The target was a NifB/NifX family molybdenum-iron cluster-binding protein from Cetobacterium sp.

Target sequence: MKSLRIACPTNDGIILDSQFYGCKNFKVFVVENNKLVDTYLLTPPVYEHGKMPEFLVAEKINIVISGPIGEATLNFLKQHKVELFYGLEGVMVDLIRLYLIHDLKSIGEPYNHKNYKEYIK

Starting nanobody binder, numbered sequentially along the chain: EVQLVESGGGLVQPGRSLTLSCAASGFTLNSNSLGWYRQAPGKQRELVAAIDIFSTYYADSVKGRFTISRDNAKNSIYLQMNSLRPEDTALYYCARFVQVSGSRYKIYWGQGTQVTVSS

Structure prediction before any mutation:
């Protein structure tokens, strides 16, 4: 049995926010025995480049589900053994259900310094 | 066919209450995520309240005044609006969020019901 914490950026507590940086909250879904058993909200620190991934690691997050993500963030989370599913959008609860049945997959590629303005606004 | 039909809008004075209803057909409410949006003249449609299997959400402008609820037996959701203000004047839409795939979702809209808060 393992307790997993899955964090999703959101502004409304229902829909996945496309902005990993600058989201109002992260909603954390707590999974035990492959079942969703609880949720809670995290208020991230004031936006500062690089601080969001450190915050999530400090909060013991195991998995992140997000929309578009930068290469640097992907690499940082991977280095700290945080699994990342990126390029997603929609209803967070339904994305968690897709994860639980092993049907959640990242979409597209991480952005970089050349194209990041197409994704961050 | 999925349909959402709103009712209960009207003209009310500031400080009064109103209950909006949204009857759903073509699907069962149970585990679906639903919400209420509103659109004031000249503004973008905004999420006011939402409900999923675990939680409810309220926009900051309505917290403490509005309550979303669900009645599965009537296949309906409701928005109880208390302490109404002129700023709450808008066309109110029921919405259903449907996840199509890991990267796609759709919002199904009702036709809307007008709420006007004026002296």
């Amino acid at each position: 049995m393992k307790s997993l914490r899955i964090a999703c950026p959101t502004n409304d507590g229902i829909i996945l926010d496309s902005q990993f940086y600058g989201c109002k909250n992260f909603k954390v879904f707590v999974v035990e025995n492959n079942k969703l058993v609880d949720t809670y909200l995290l208020t991230p620190p004031v936006y500062e480049h690089g601080k969001m991934p450190e915050f999530l690691v400090a909060e013991k997050i195991n998995i992140v589900i997000s929309g578009p993500i930068g290469e640097a963030t992907l690499n940082f989370l991977k280095q700290h053994k945080v699994e990342l599913f990126y390029g997603l959008e929609g209803v967070m609860v339904d994305l968690i259900r897709l994860y639980l049945i092993h049907d959640l997959k990242s979409i597209g590629e991480p952005y970089n310094h050349k194209n990041y303005k197409e994704y961050i606004k | 066919e999925v349909q959402l039909v709103e009712s209960g809008g009207g003209l009310v004075q500031p400080g009064r209450s109103l209950t909006l209803s949204c009857a759903a057909s073509g699907f069962t409410l149970n585990s679906n995520s639903l919400g209420w949006y509103r659109q004031a003249p000249g503004k973008q449609r905004e999420l006011v309240a939402a409900i999923d299997i675990f939680s409810t959400y309220y926009a900051d402008s309505v917290k403490g005044r509005f309550t979303i609820s669900r009645d599965n037996a009537k296949n309906s959701i409701y928005l109880q609006m208390n302490s109404l203000r002129p700023e709450d004047t808008a066309l109110y839409y029921c919405a259903r969020f449907v996840q199509v795939s890991g990267s796609r979702y759709k919002i199904y809209w009702g036709q809307g019901t007008q709420v006007t808060v004026s002296s």

All structures and binding outcomes described here were predicted by computation, and none was measured in an assay.

## Mutant 1: Asp52Trp

Here Asp52Trp, in the binder's CDR2 loop, sharply lowered predicted binding. The aspartate had formed a salt bridge with target Lys27 while resting against target Ile14 and Val93. With tryptophan, the binder could not be placed reliably. Losing the charge and adding bulk were both plausible causes, and the starting design remained the current lead.

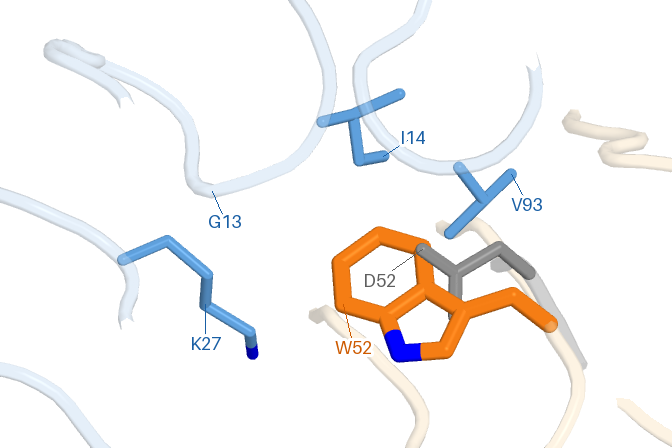
Asp52Trp, with the old side chain in gray, the new one in orange, and target Gly13, Ile14, Lys27 and Val93 in blue. In every panel, a dashed line is a polar contact in that particular model; a bond that most other predictions lack is treated as absent in the text.

## Mutant 2: Ser103Tyr

The next mutant carried Ser103Tyr in CDR3, and modelled binding was roughly preserved. Serine and tyrosine both lay against target Ile107, so the large ring appeared to find nothing new to hold. The replacement was not kept.

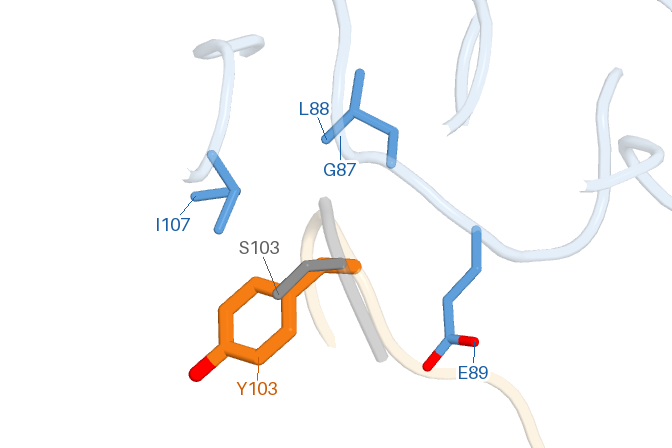
Ser103Tyr beside target Gly87, Leu88, Glu89 and Ile107.

## Mutant 3: Tyr105Asp

With Tyr105Asp present in CDR3, the binder's predicted hold loosened greatly. The tyrosine had covered target Ile15, Glu89 and Gly90, whereas the mutant gave no dependable complex. Aspartate removed a broad packing surface and may also have been repelled by target Glu89. Tyrosine stayed.

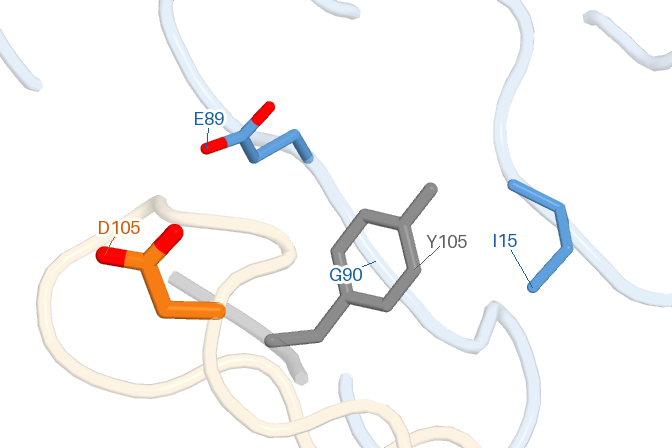
Tyr105Asp laid onto the earlier design's pose, with target Ile15, Glu89 and Gly90.

## Mutant 4: Tyr57Trp

According to the model, Tyr57Trp in CDR2 likely enhanced binding. Tyrosine had leaned on target Asp12, and tryptophan extended that contact to target Gly13. Glycine leaves its backbone accessible, so the wider, flat indole probably suited this stretch of loop. This mutant became the current lead.

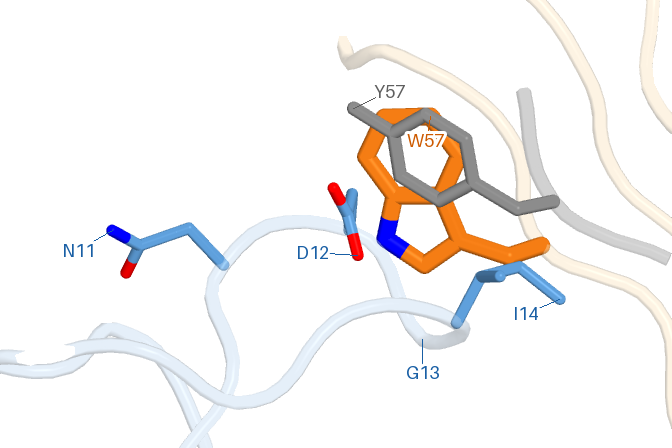
Tyr57Trp alongside target Asn11, Asp12, Gly13 and Ile14.

## Mutant 5: Ser103Thr

Predicted affinity with Ser103Thr in CDR3 was essentially unaltered. In the current lead, the serine only grazed target Glu89 and Ile107. Threonine made fuller contact with that isoleucine, and binder Gly102 gained a hydrogen bond from backbone to backbone with target Glu89. These additions brought no clear benefit, so the replacement was set aside.

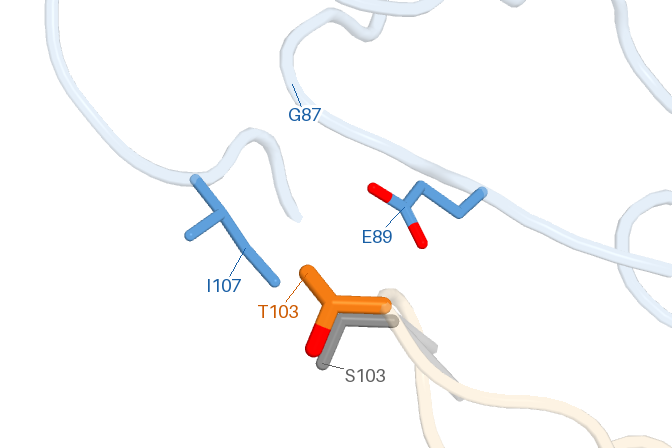
Ser103Thr near target Gly87, Glu89 and Ile107.

## Mutant 6: Phe97Ile

Here Phe97Ile in CDR3 lowered computed binding by a wide margin. The phenyl ring had spanned a hydrophobic patch made of target Ile14, Ile15 and Val91, but isoleucine reached only the valine. Binder Ser33 also lost touch with target Ile14, as did binder Phe54 with target Asp38 and Thr39. Hydrophobicity without the ring's breadth seemed insufficient, and phenylalanine was retained.

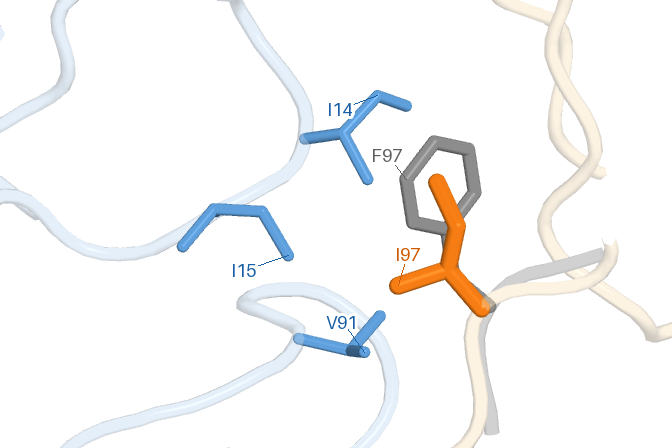
Phe97Ile with target Ile14, Ile15 and Val91.

## Mutant 7: Trp57Leu

In the CDR2 mutant Trp57Leu, predicted binding was greatly diminished. Like tryptophan, leucine met target Asp12 and Gly13, and it even reached target Leu41. Elsewhere, binder Phe54 parted from target Asp38 and binder Gln99 from target Leu95, although binder Lys63 also moved away from the like charge of target Lys24. The local contacts did not explain so large a drop, but a flat ring may have seated the binder better. Tryptophan stayed.

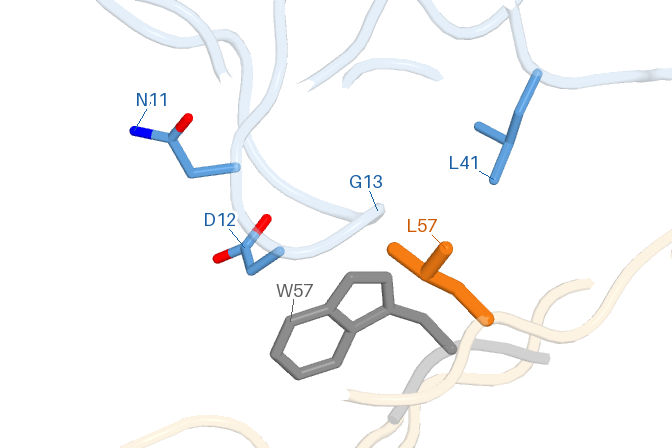
Trp57Leu among target Asn11, Asp12, Gly13 and Leu41.

## Mutant 8: Gln99Lys

Once Gln99Lys was present in CDR3, the modelled hold on the target loosened severely. The glutamine had hydrogen-bonded to the backbone of target Glu89 and Val91 and nestled against target Gly90, Asp94 and Leu95, while its own backbone bonded to that aspartate. The lysine mutant had no trustworthy placement. An amide can both donate and accept hydrogen bonds, whereas lysine's charged tip only donates, which probably mattered more than any attraction to the nearby acids. The current lead was unchanged.

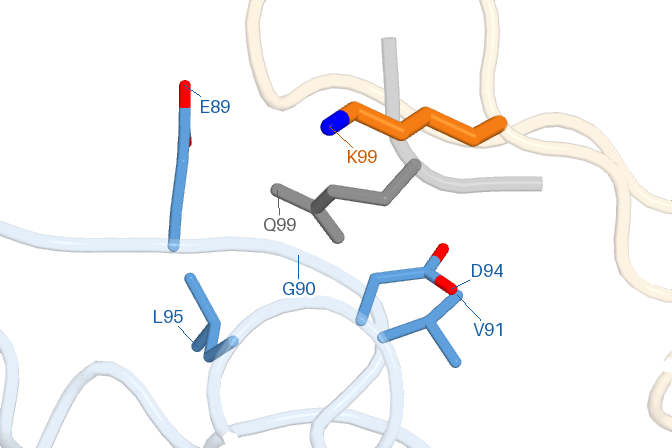
Gln99Lys with target Glu89, Gly90, Val91, Asp94 and Leu95.

## Mutant 9: Ser33Gly

The model indicated that Ser33Gly in CDR1 likely diminished binding a great deal. Serine had sat against target Ile14, while glycine merely brushed target Ile14 and Val91. The backbone hydrogen bonds from binder Ser31 to target Arg97 and from binder Gln99 to target Asp94 disappeared, and separating binder Lys63 from target Lys24 did not compensate. Glycine may have left a gap and made the loop more flexible. Serine was kept.

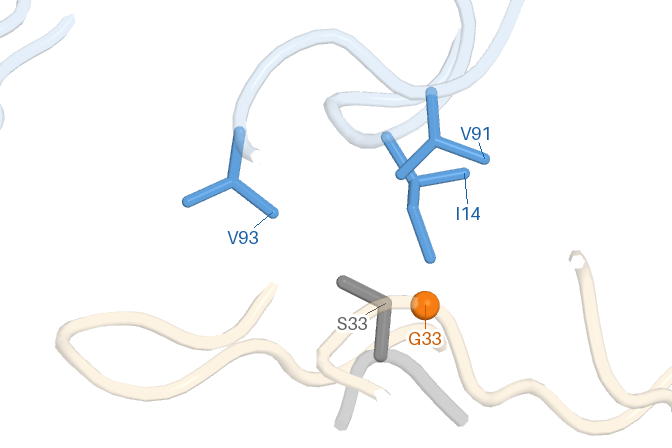
Ser33Gly next to target Ile14, Val91 and Val93.

## Mutant 10: Gln99Ile

Expected affinity with Gln99Ile in CDR3 was badly compromised. No convincing bound arrangement emerged, so the new contacts could not be read. Isoleucine's side chain has no polar atoms and presumably could not replace glutamine's hydrogen bonds to the backbone of target Glu89 and Val91. The mutant was dropped.

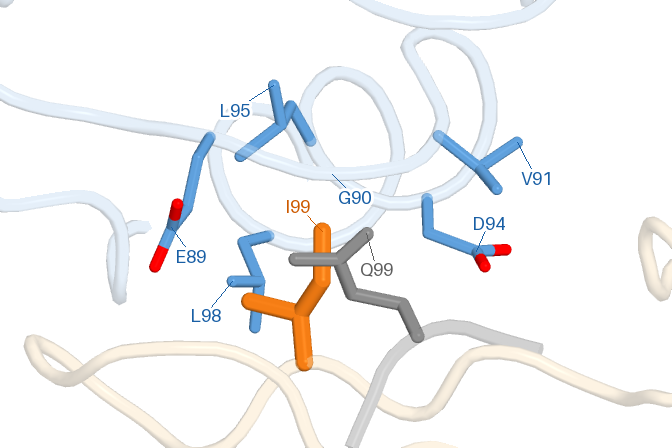
Gln99Ile beside target Glu89, Gly90, Val91, Asp94, Leu95 and Leu98.

## Mutant 11: Tyr105Leu

Here Tyr105Leu in CDR3 strongly lowered predicted binding. Leucine kept tyrosine's contacts with target Ile15 and Gly90 and added a backbone hydrogen bond to target Glu89, but it no longer reached target Val91.

The effects spread across the interface. Binder Trp57 gained a hydrogen bond to the backbone of target Asp12, binder Ser103 met target Ile107, and binder Lys63 drew away from target Lys24. However, binder Ser33 left target Ile14, and the salt bridge from binder Asp52 to target Lys27 broke. The tyrosine ring therefore seemed to help position the whole binder, and it was retained.

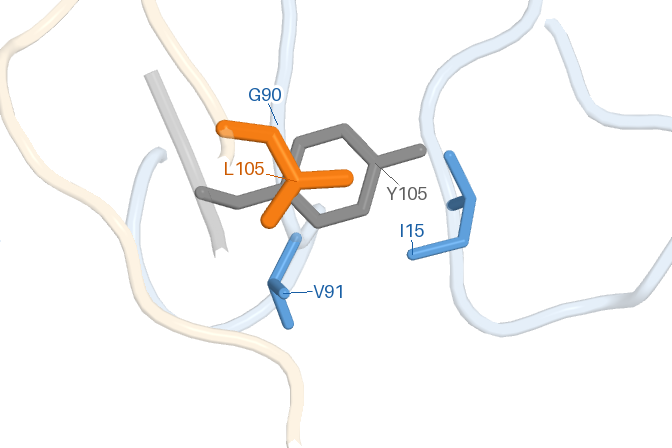
Tyr105Leu with target Ile15, Gly90 and Val91.

## Mutant 12: Ser33Phe

This mutant carried Ser33Phe in CDR1, and computed binding was much diminished. Serine had fitted against target Ile14, but with phenylalanine the model settled on no reliable complex. Although the nearby surface was hydrophobic, there was probably too little room for a ring. Taken with the glycine result, this suggested a need for a small side chain, and serine stayed.

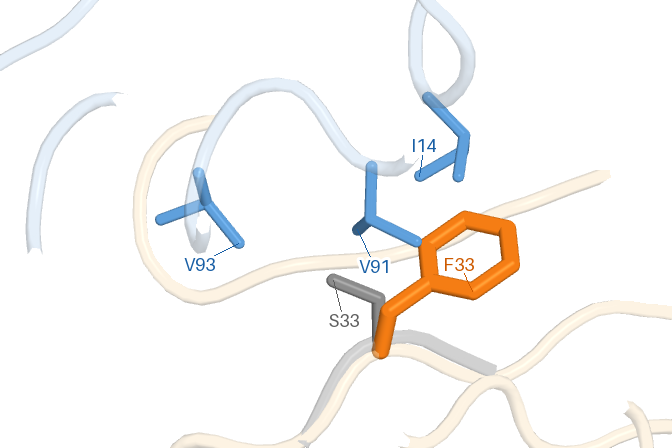
Ser33Phe laid onto the earlier design's pose, with target Ile14, Val91 and Val93.

## Mutant 13: Tyr105Arg

With Tyr105Arg in CDR3, the binder's expected grip weakened drastically. Tyrosine had lain across target Ile15, Gly90 and Val91, and the arginine mutant could not be positioned with confidence. A flexible, charged chain was presumably a poor match for that nonpolar surface. Acidic, aliphatic and basic substitutes had all fared poorly, pointing to the value of the ring, which the current lead kept.

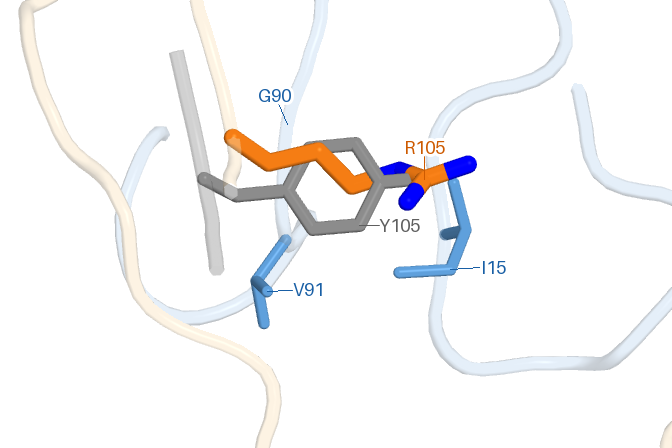
Tyr105Arg near target Ile15, Gly90 and Val91.

## Mutant 14: Val98Lys

By the model's account, Val98Lys in CDR3 likely had little effect on binding. Valine and lysine alike only skimmed target Val91 and Asp94, and the new positive charge formed no salt bridge with the aspartate. This side chain seemed to contribute little, despite lying between sensitive positions. The replacement was not carried forward.

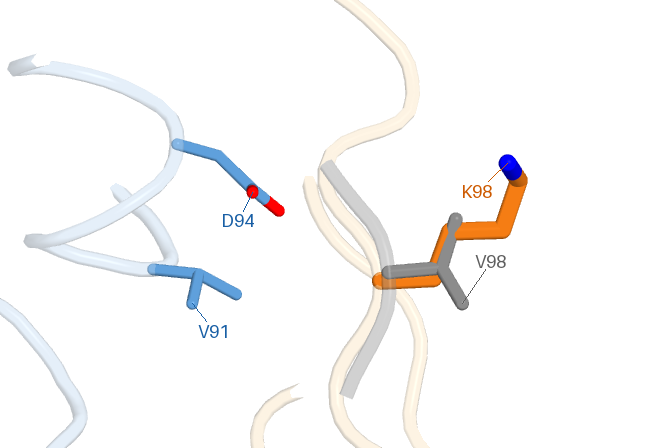
Val98Lys with target Val91 and Asp94.

## Mutant 15: Ser55His

Modelled affinity with Ser55His in CDR2 was heavily compromised. Histidine preserved serine's hydrogen bond to target Lys27, added one to target Thr39 and pressed against both. Binder Trp57 also bonded to the backbone of target Asp12, and binder Lys63 moved clear of target Lys24. Against these apparent gains, binder Phe54 lost target Asp38 and binder Gln99 lost its backbone bond to target Asp94. The contacts alone did not account for the size of the decline, though the larger ring may have displaced its neighbours. Serine remained.

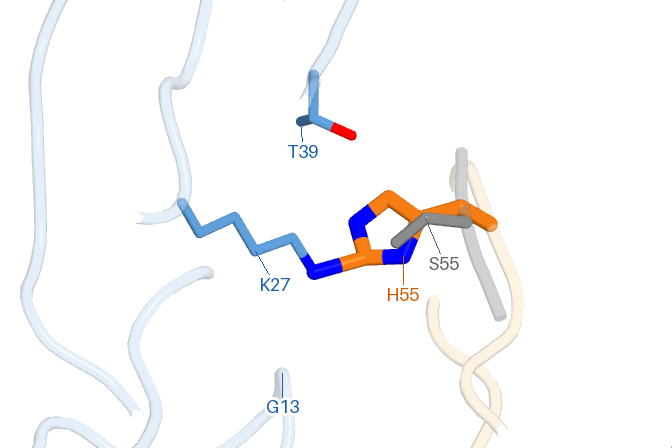
Ser55His beside target Gly13, Lys27 and Thr39.

## Mutant 16: Gln99Tyr

Here Gln99Tyr in CDR3 lowered predicted binding steeply, and no credible complex was found. Tyrosine can form hydrogen bonds, but its hydroxyl sits at the end of a long, rigid ring. Like lysine and isoleucine, it probably could not reproduce the amide's fit to the backbone of target Glu89 and Val91. Glutamine was kept.

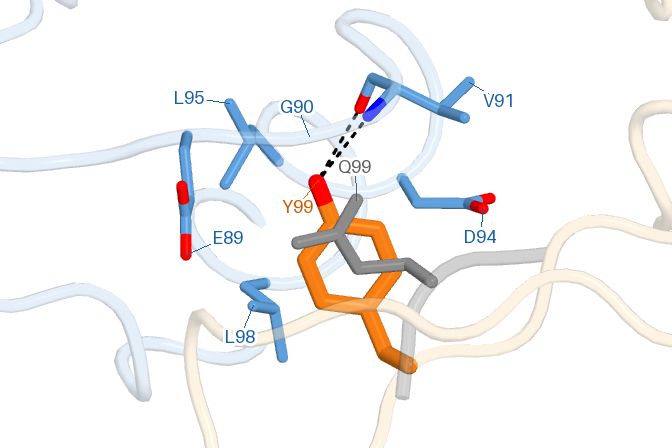
Gln99Tyr among target Glu89, Gly90, Val91, Asp94, Leu95 and Leu98.

## Mutant 17: Gly102Leu

In the CDR3 mutant Gly102Leu, predicted binding was enhanced. Glycine had made only glancing contact with target Leu88, Glu89, Leu95, Leu98 and Ile107. Leucine settled against target Leu88, Leu104 and Ile107, and its backbone hydrogen-bonded to that of target Glu89. Binder Tyr105 also met that glutamate, and binder Lys63 no longer sat close to target Lys24. Covering a nearly unused hydrophobic patch was the likeliest source of the gain. This mutant, which still carried Trp57, became the current lead.

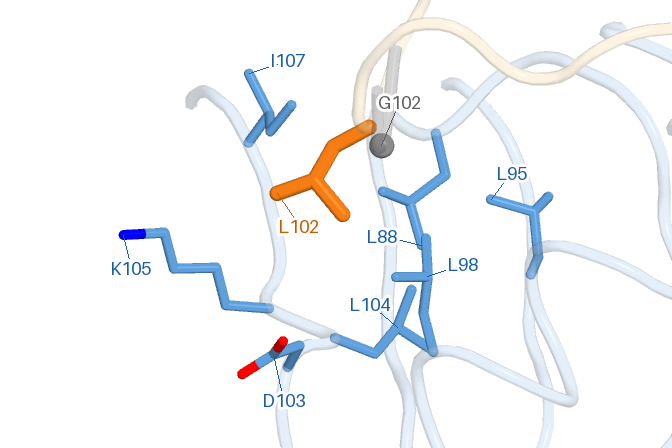
Gly102Leu with target Leu88, Leu95, Leu98, Leu104, Lys105 and Ile107.

## Mutant 18: Ser103Thr

With Ser103Thr now placed beside binder Leu102 in CDR3, the computed hold on the target tightened. Serine had scarcely reached target Gly87, Glu89 and Ile107, whereas threonine rested on the isoleucine, and binder Tyr105 gave up its contact with target Glu89. The same replacement had been neutral beside glycine, so the leucine may have steadied the loop enough for threonine's extra methyl group to matter. The mutant was adopted as the current lead.

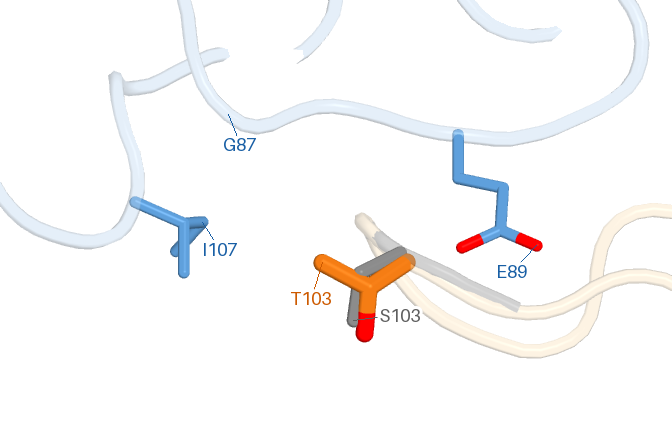
Ser103Thr alongside target Gly87, Glu89 and Ile107.

## Mutant 19: Phe97Val

From what the model showed, Phe97Val in CDR3 likely diminished binding. Valine still touched target Ile14 and Val91 but fell short of target Ile15, and a new contact between binder framework Leu47 and target Ile14 did not make up the difference. As with isoleucine, a branched side chain apparently covered the patch less well than the ring. Phenylalanine stayed.

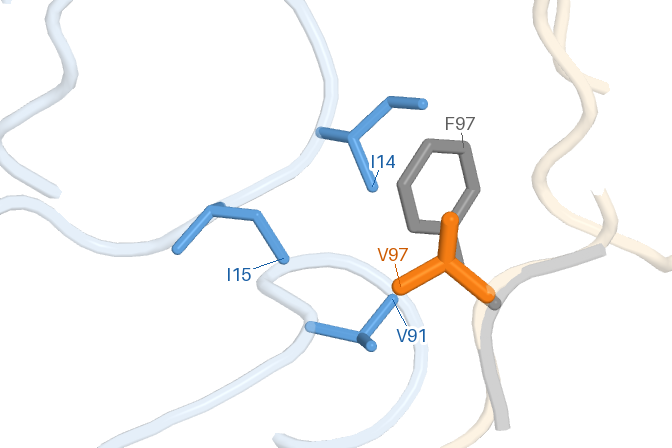
Phe97Val next to target Ile14, Ile15 and Val91.

## The resulting design and the target's preferences

The best design overall was mutant 18, which combined Tyr57Trp, Gly102Leu and Ser103Thr. Its complex was modelled with confidence, and its predicted binding was far better than that of the starting nanobody.

Final sequence: EVQLVESGGGLVQPGRSLTLSCAASGFTLNSNSLGWYRQAPGKQRELVAAIDIFSTWYADSVKGRFTISRDNAKNSIYLQMNSLRPEDTALYYCARFVQVSLTRYKIYWGQGTQVTVSS

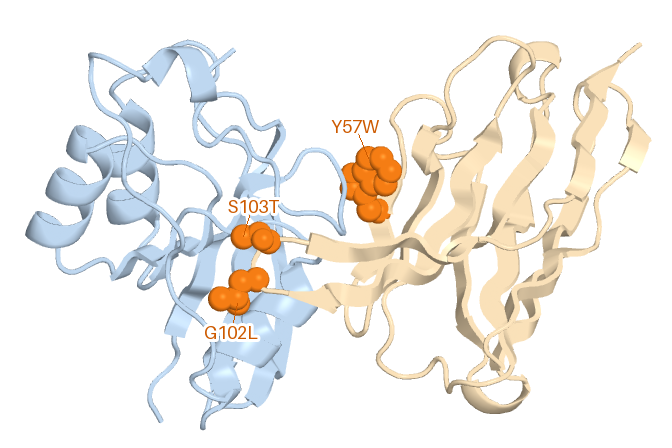
The whole final complex, with the target in pale blue, the binder in pale orange, and the side chains changed by Tyr57Trp, Gly102Leu and Ser103Thr as orange spheres.

The predictions favored aromatic rings over the target's nonpolar surface, with binder Phe97 spanning target Ile14, Ile15 and Val91, and binder Tyr105 covering target Ile15, Gly90 and Val91. They also favored closely fitted polar groups: the amide of binder Gln99 for the backbone of target Glu89 and Val91, and the acid of binder Asp52 and small hydroxyl of binder Ser55 for target Lys27. Binder Phe54 lay along target Leu36 to Thr39, and binder Asp60 paired with target Lys24, but neither position was varied.

The predicted gains came from extending the packing around this core. Binder position 57 did best with a broad ring against target Asp12, and position 102 with a hydrophobic side chain among target Leu88, Leu104 and Ile107. Threonine at binder position 103 helped only once that leucine was present, while position 98 tolerated lysine without benefit.

The predictions argued against removing the binder's rings at 57, 97 or 105, exchanging the glutamine at 99, adding bulk at 33, 52 or 55, or trimming Ser33 to glycine. They favored covering unused target surface while leaving the core's hydrogen bonds, salt bridges and aromatic packing in place.